# Fitting an antibody Fv to an anti-sigma factor antagonist

This site poses a problem of mixed chemistry: aliphatic side chains and exposed glycines lie beside small polar residues and a mostly basic rim. A binder must cover the nonpolar surface without burying unpaired charges. The target is an anti-sigma factor antagonist from the Terrabacteria group. Every structure and outcome here is computed, and none comes from an experiment.

Target: MELDVRATRENGVCVLELHGEVDVYTSPALKERLVAAIEDGCNDIVVALDGVGFIDSSGLGVLVGGLRRAKERGGAIRLVCTRDNILKIFRITGLDKVFPTFATLEEAKEF

Starting Fv: VH: QVQLVQSGAEVKKPGESVKVSCKASGYNFTSFFIHWVRQAPGQGLEWMGWIMSGYDFAQYNEKFKGRVTITADKSTSTAYMELSSLRSEDTAVYYCARLDDTNVYWGQGTTVTVSS VL: DIQMTQSPSSLSASVGDRVTITCKASQNIDNDLAWYQQKPGKAPKLLISSASKLQSGVPSRFSGSGSGTDFTLTISSLQPEDFATYFCQQMYELPLTFGQGTKVEIK

Heavy- and light-chain residues carry the prefixes H: and L:, target residues carry none, and numbering is sequential along each chain.

In the starting design, H:F33, H:W50, H:M52, H:Y55 and H:F57 cover the helical surface spanning S57 to V64, along with T93 and L95. L:D32 pairs with K88 and R91, while CDR-L3 lies along R91 to G94. This design is the first lead, and each round modifies the current lead.

## Round 1: H:F33Y/H:M52L/L:E93R

These swaps give a better predicted binder, which becomes the lead. In CDR-L3, L:R93 keeps the glutamate's packing against R91 and adds a salt bridge to D96, which may offset its closeness to the like charges of R91 and K97. H:Y33 adds L60 to its S57 and T93 contacts, while H:L52 gives up G61, V64 and L95 to sit on S57 and L60. No swap can be credited alone.

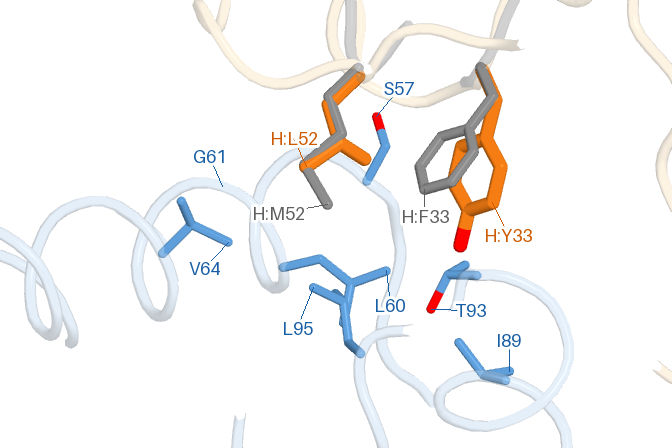
H:M52L and H:F33Y near S57, L60, V64 and T93, with old side chains gray, new ones orange and target residues blue. These views use one predicted model apiece and draw its polar contacts as dashes; the discussion ignores those that don't recur across predictions.

## Round 2: H:S31H/H:Y33F/L:L96Y

Again the result is a better predicted binder, and all three swaps carry forward. H:H31 in CDR-H1 trades the serine's hydrogen bond to target D56 for packing on V24. L:Y96 donates a hydrogen bond to the I92 backbone, which leucine's side chain cannot do. H:F33 keeps the tyrosine's contacts, so that hydroxyl appears dispensable. The gain comes despite losses elsewhere, including a salt bridge from H:D101 to K88.

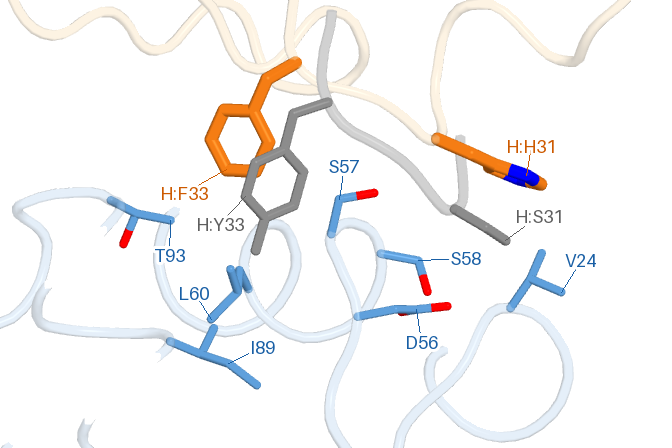
H:Y33F and H:S31H beside V24, D56, S57, L60 and T93.

## Round 3: H:Y55L/H:F57W

This CDR-H2 pair makes a far poorer predicted binder, with no reliable placement on the target. In the lead, H:Y55 rests on G61 and H:F57 on V64, L95 and V98. The larger indole may not fit that nonpolar patch, though this is only an inference.

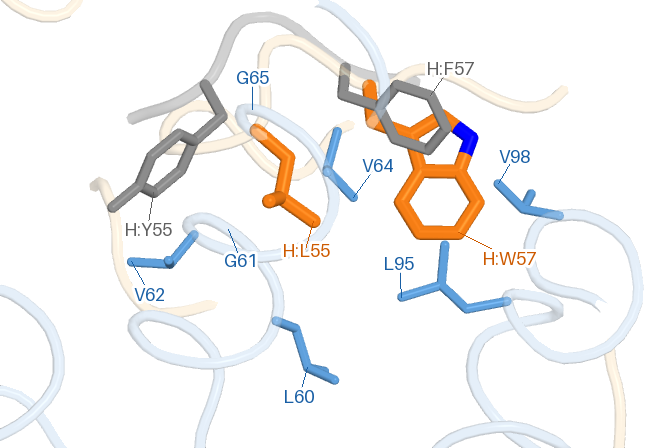
H:Y55L and H:F57W laid onto the lead's pose near G61, V64, L95 and V98.

## Round 4: H:F33R/L:D32Y/L:M91K

The variant is a much poorer predicted binder, and its position is uncertain. It removes the ring covering S57, L60 and T93 and the CDR-L1 carboxylate paired with K88 and R91. It also puts lysine where methionine grazed I92. Added positive charge plausibly suits this partly nonpolar, partly basic surface badly.

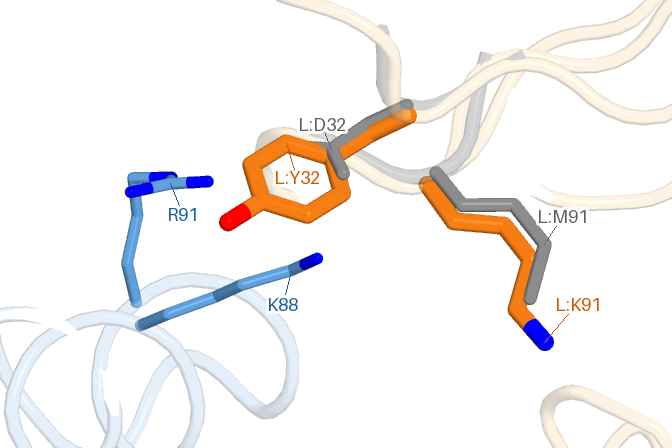
L:D32Y and L:M91K laid onto the lead's pose beside K88 and R91.

## Round 5: H:F33T/H:F57G/L:D32E

Predicted binding is about unchanged, and the lead stays. The Fv, however, adopts a different pose: H:T33 hydrogen-bonds to target E32, L:E32 pairs with K31 and R69, and H:G57 has no stable contact. The tie therefore does not show that the original site tolerates losing both phenyl rings.

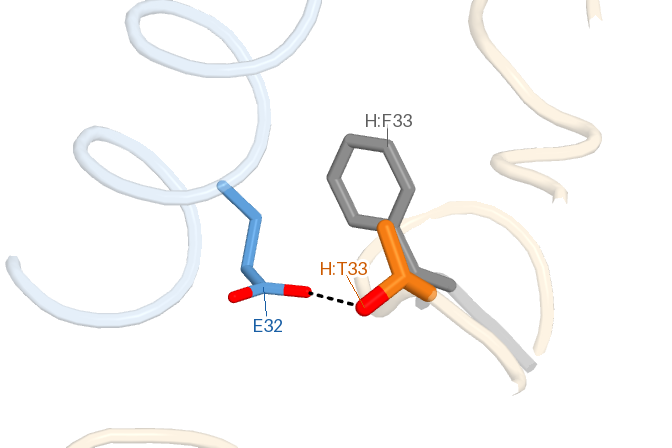
H:F33T near target E32, with the old binder laid onto the new pose.

## Round 6: H:Y55H/L:D32I/L:R93H

A poorer predicted binder results. H:H55 stays on G61 and gains hydrogen bonds involving G61 and R68. However, L:I32 replaces the salt bridges to K88 and R91 with packing on K88 and I92, and L:H93 loses D96 and only brushes R91. The lost charge pairs probably outweigh the new contacts.

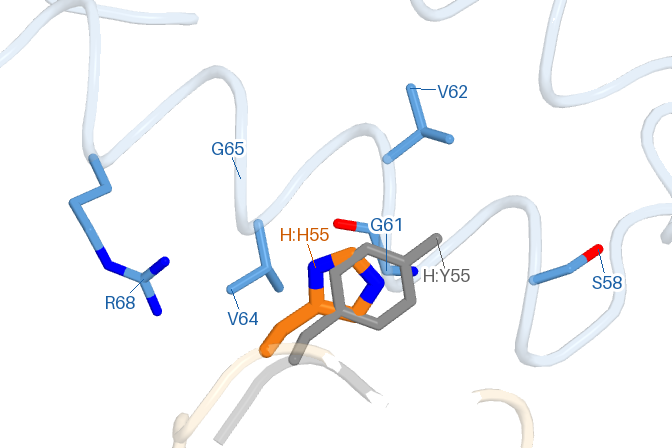
H:Y55H beside G61, G65 and R68.

## Round 7: H:Y55E/L:R93G

This combination is also a poorer predicted binder. H:E55 keeps the G61 contact and forms a salt bridge with R68. L:G93, lacking a side chain, loses the D96 bridge and most of the contact with R91, which may be the greater effect.

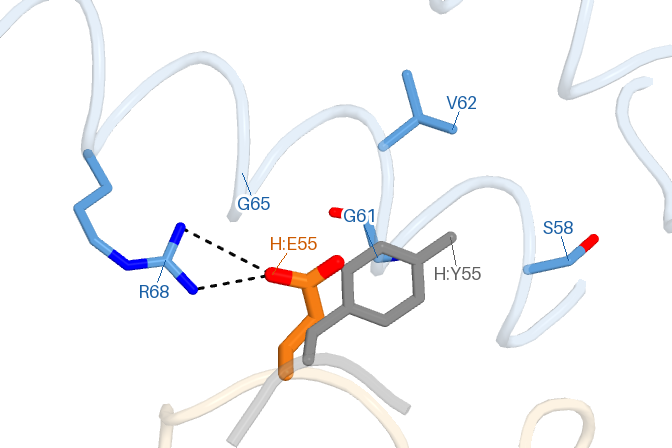
H:Y55E near G61 and R68.

## Round 8: H:F32Q/L:Y92A/L:L94P

The swaps yield a poorer predicted binder. L:A92 loses the tyrosine's packing and backbone hydrogen bond to R91, and neighboring L:R93 loses D96, suggesting that CDR-L3 shifts. L:P94 still covers T93 and G94. H:Q32 is as peripheral to S57 as the phenylalanine was, although adjacent H:H31 moves from V24 to S58.

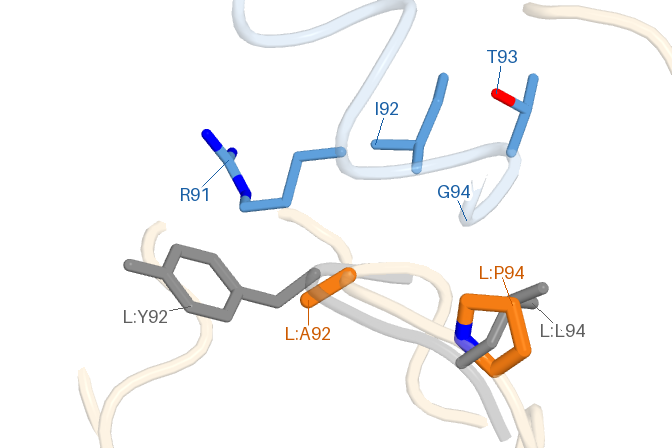
L:L94P and L:Y92A along R91, I92, T93 and G94.

## Round 9: H:F33Y/L:D32S/L:L94M

Here the Fv is a far poorer predicted binder and finds no dependable pose. H:Y33 was accommodated in round 1, so the light-chain swaps are likelier causes. Serine cannot replace aspartate's charge opposite K88 and R91, and flexible methionine may cover T93 and G94 less well than leucine.

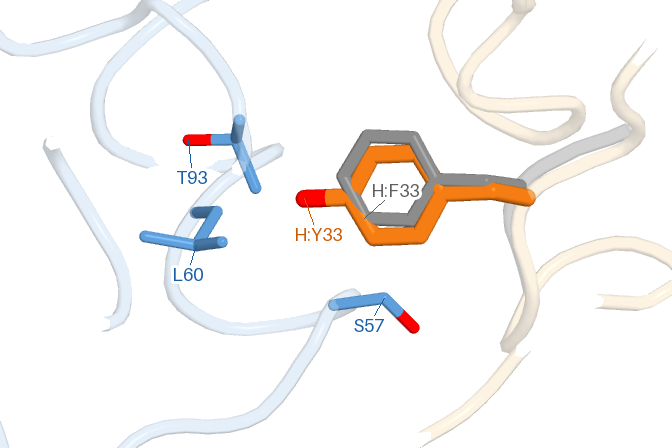
H:F33Y with S57, L60 and T93.

## Round 10: H:F32Y/H:L52N/L:R93Y

These changes produce a much poorer predicted binder whose placement is unresolved. Asparagine puts a polar amide where H:L52 met S57 and nonpolar L60, and L:Y93 cannot form a salt bridge with D96. Either could matter more than a hydroxyl added to H:F32, which hardly meets the target.

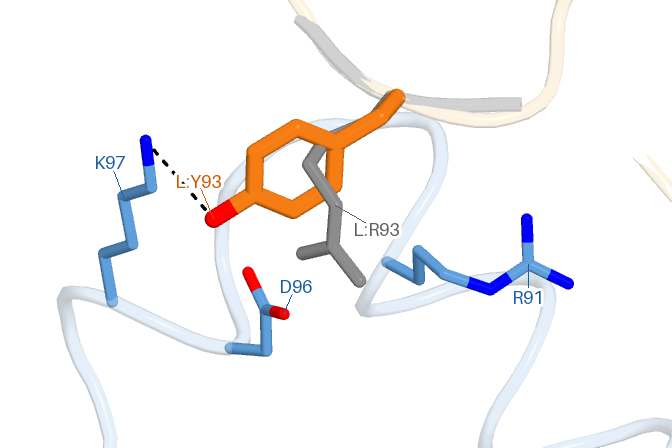
L:R93Y near R91, D96 and K97.

## Round 11: H:H31R/H:F32M/H:Y55L

The outcome is a poorer predicted binder. H:R31 keeps the backbone hydrogen bond to S57 but packs on S58 instead of V24. H:M32 remains marginal, and H:L55 adds V64 to the G61 contact. Losing V24 may contribute, but the contacts offer no clear explanation.

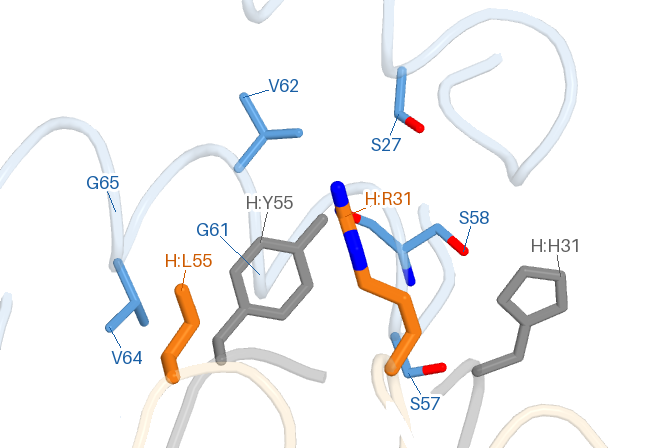
H:Y55L and H:H31R near S57, S58, G61 and V64.

## Round 12: H:F32H/H:Y55E

This pair is a better predicted binder and becomes the lead. H:H32 only skims S57, as before. H:E55 packs on G61 and V64, without the R68 salt bridge of round 7. Leucine made the same contacts in round 11, so they do not explain the gain, and neither swap is isolated. The result does suggest that L:R93G was the liability in round 7.

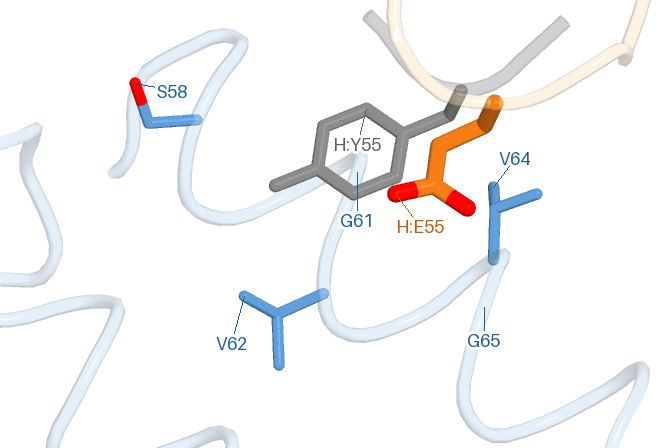
H:Y55E beside G61 and V64.

## Round 13: H:D56G/L:D30I/L:Y92T

The variant is a poorer predicted binder. H:D56 and L:D30 lay loosely beside R68 and R91, respectively, and their replacements make no lasting contact. L:T92 keeps the backbone hydrogen bond to R91 and adds another, but the ring's packing is gone. As in round 8, L:R93 loses D96, so the tyrosine may help position its neighbor.

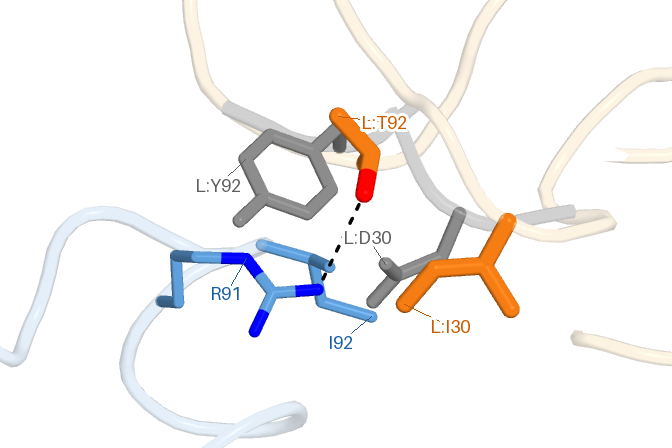
L:Y92T and L:D30I near R91 and I92.

## Round 14: H:D101L/H:V104S

These CDR-H3 swaps give neither a better nor a poorer predicted binder, and they are not kept. Neither position touches the target steadily in the lead. H:L101 now packs on I92, a reasonable nonpolar match that brings no net gain, while H:S104 stays out of contact.

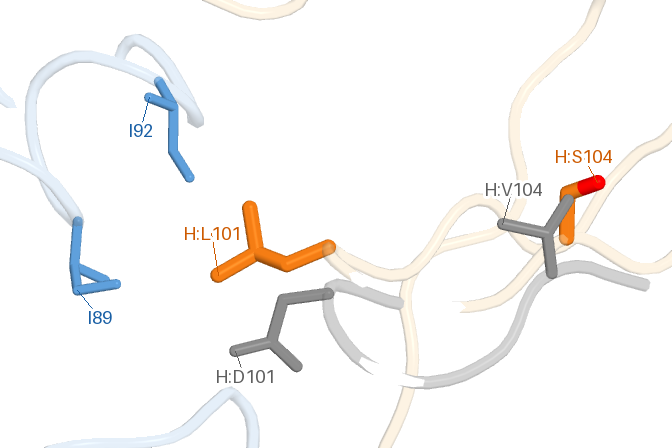
H:D101L and H:V104S with I89 and I92.

## Round 15: H:S53P/H:F57Y/H:D101L

Predicted binding again roughly matches the lead, which is retained. H:L101 reaches I92 once more, and H:P53, like the serine, makes no stable contact. H:Y57 holds V64 but loses L95 and V98, perhaps because its hydroxyl suits them poorly. Gains and losses may cancel.

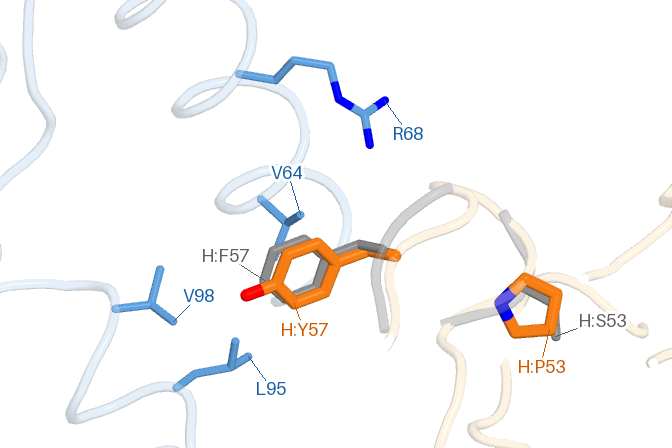
H:F57Y and H:S53P near V64, L95 and V98.

## Round 16: H:F33P/H:D56F/L:L94R

This set makes a far poorer predicted binder with no trustworthy pose. Proline removes the ring over S57, L60 and T93, and phenylalanine removes an acid near R68. Arginine brings a long, charged side chain to where L:L94 covered T93 and G94. Any of these could disrupt the fit.

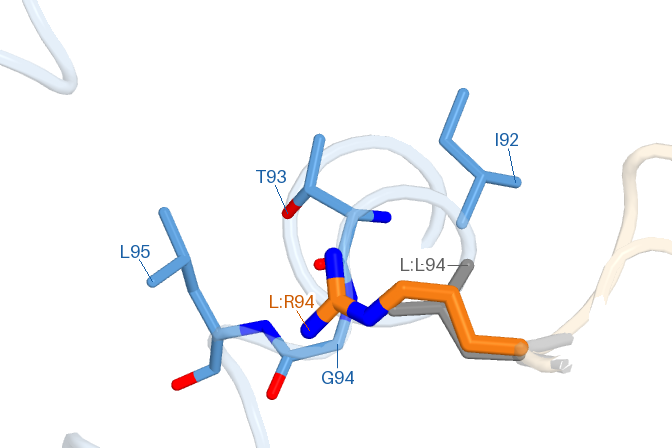
L:L94R laid onto the lead's pose beside I92, T93, G94 and L95.

## Round 17: H:F33Q/H:L52I/H:F57L

A much poorer predicted binder results. H:Q33 hydrogen-bonds to S57 but no longer packs there or on L60 and T93. H:L57 keeps only V64, and H:I52 exchanges light contact with S57, L60 and G61 for light contact with V64. Reduced nonpolar coverage is the likely cause.

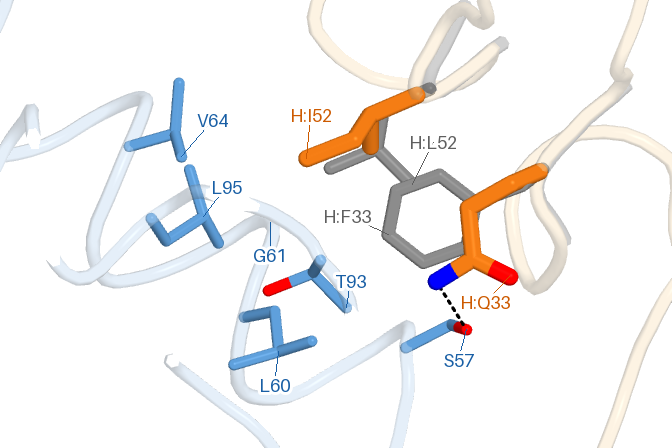
H:F33Q and H:L52I near S57, L60, V64 and T93.

## The resulting design

The best design is the round 12 lead, which differs from the start by H:S31H/H:F32H/H:M52L/H:Y55E/L:E93R/L:L96Y. It is a far better predicted binder than the start, with moderate confidence in the modelled interface.

Final Fv: VH: QVQLVQSGAEVKKPGESVKVSCKASGYNFTHHFIHWVRQAPGQGLEWMGWILSGEDFAQYNEKFKGRVTITADKSTSTAYMELSSLRSEDTAVYYCARLDDTNVYWGQGTTVTVSS VL: DIQMTQSPSSLSASVGDRVTITCKASQNIDNDLAWYQQKPGKAPKLLISSASKLQSGVPSRFSGSGSGTDFTLTISSLQPEDFATYFCQQMYRLPYTFGQGTKVEIK

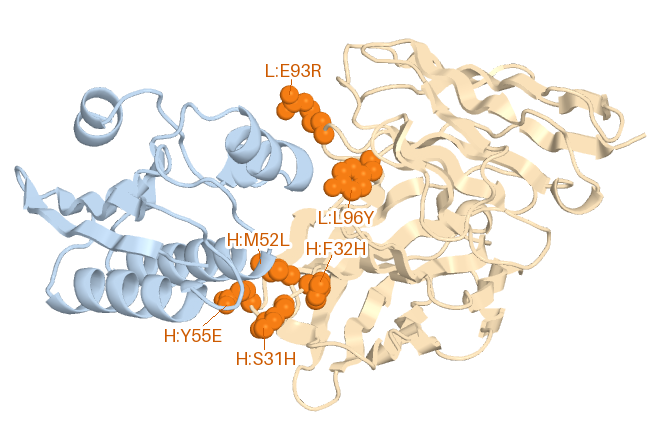
The final complex, with the target pale blue, the binder pale orange and side chains that differ from the start as orange spheres.

## What this target wants from a binder

The predictions favor an aromatic core: H:F33 on S57, L60 and T93, H:W50 on T93, and H:F57 on V64, L95 and V98. Around it, they favor H:H31 against V24, leucine at H:52, and L:L94 over T93 and G94. H:E55 is accommodated over G61 and V64, although its own contribution is unresolved.

On the charged rim, they favor an acid at L:32 for K88 and R91, and arginine at L:93 for D96. Tyrosines suit L:92, which packs on R91, and L:96, which hydrogen-bonds to the I92 backbone.

Because swaps come in groups, the cautions are inferences. The predictions disfavor replacing the core rings with small or polar residues, enlarging H:F57, neutralizing L:D32 and breaking the D96 salt bridge. New hydrogen bonds do not appear to repay such losses, and extra CDR-H3 packing on I92 brings no clear predicted benefit.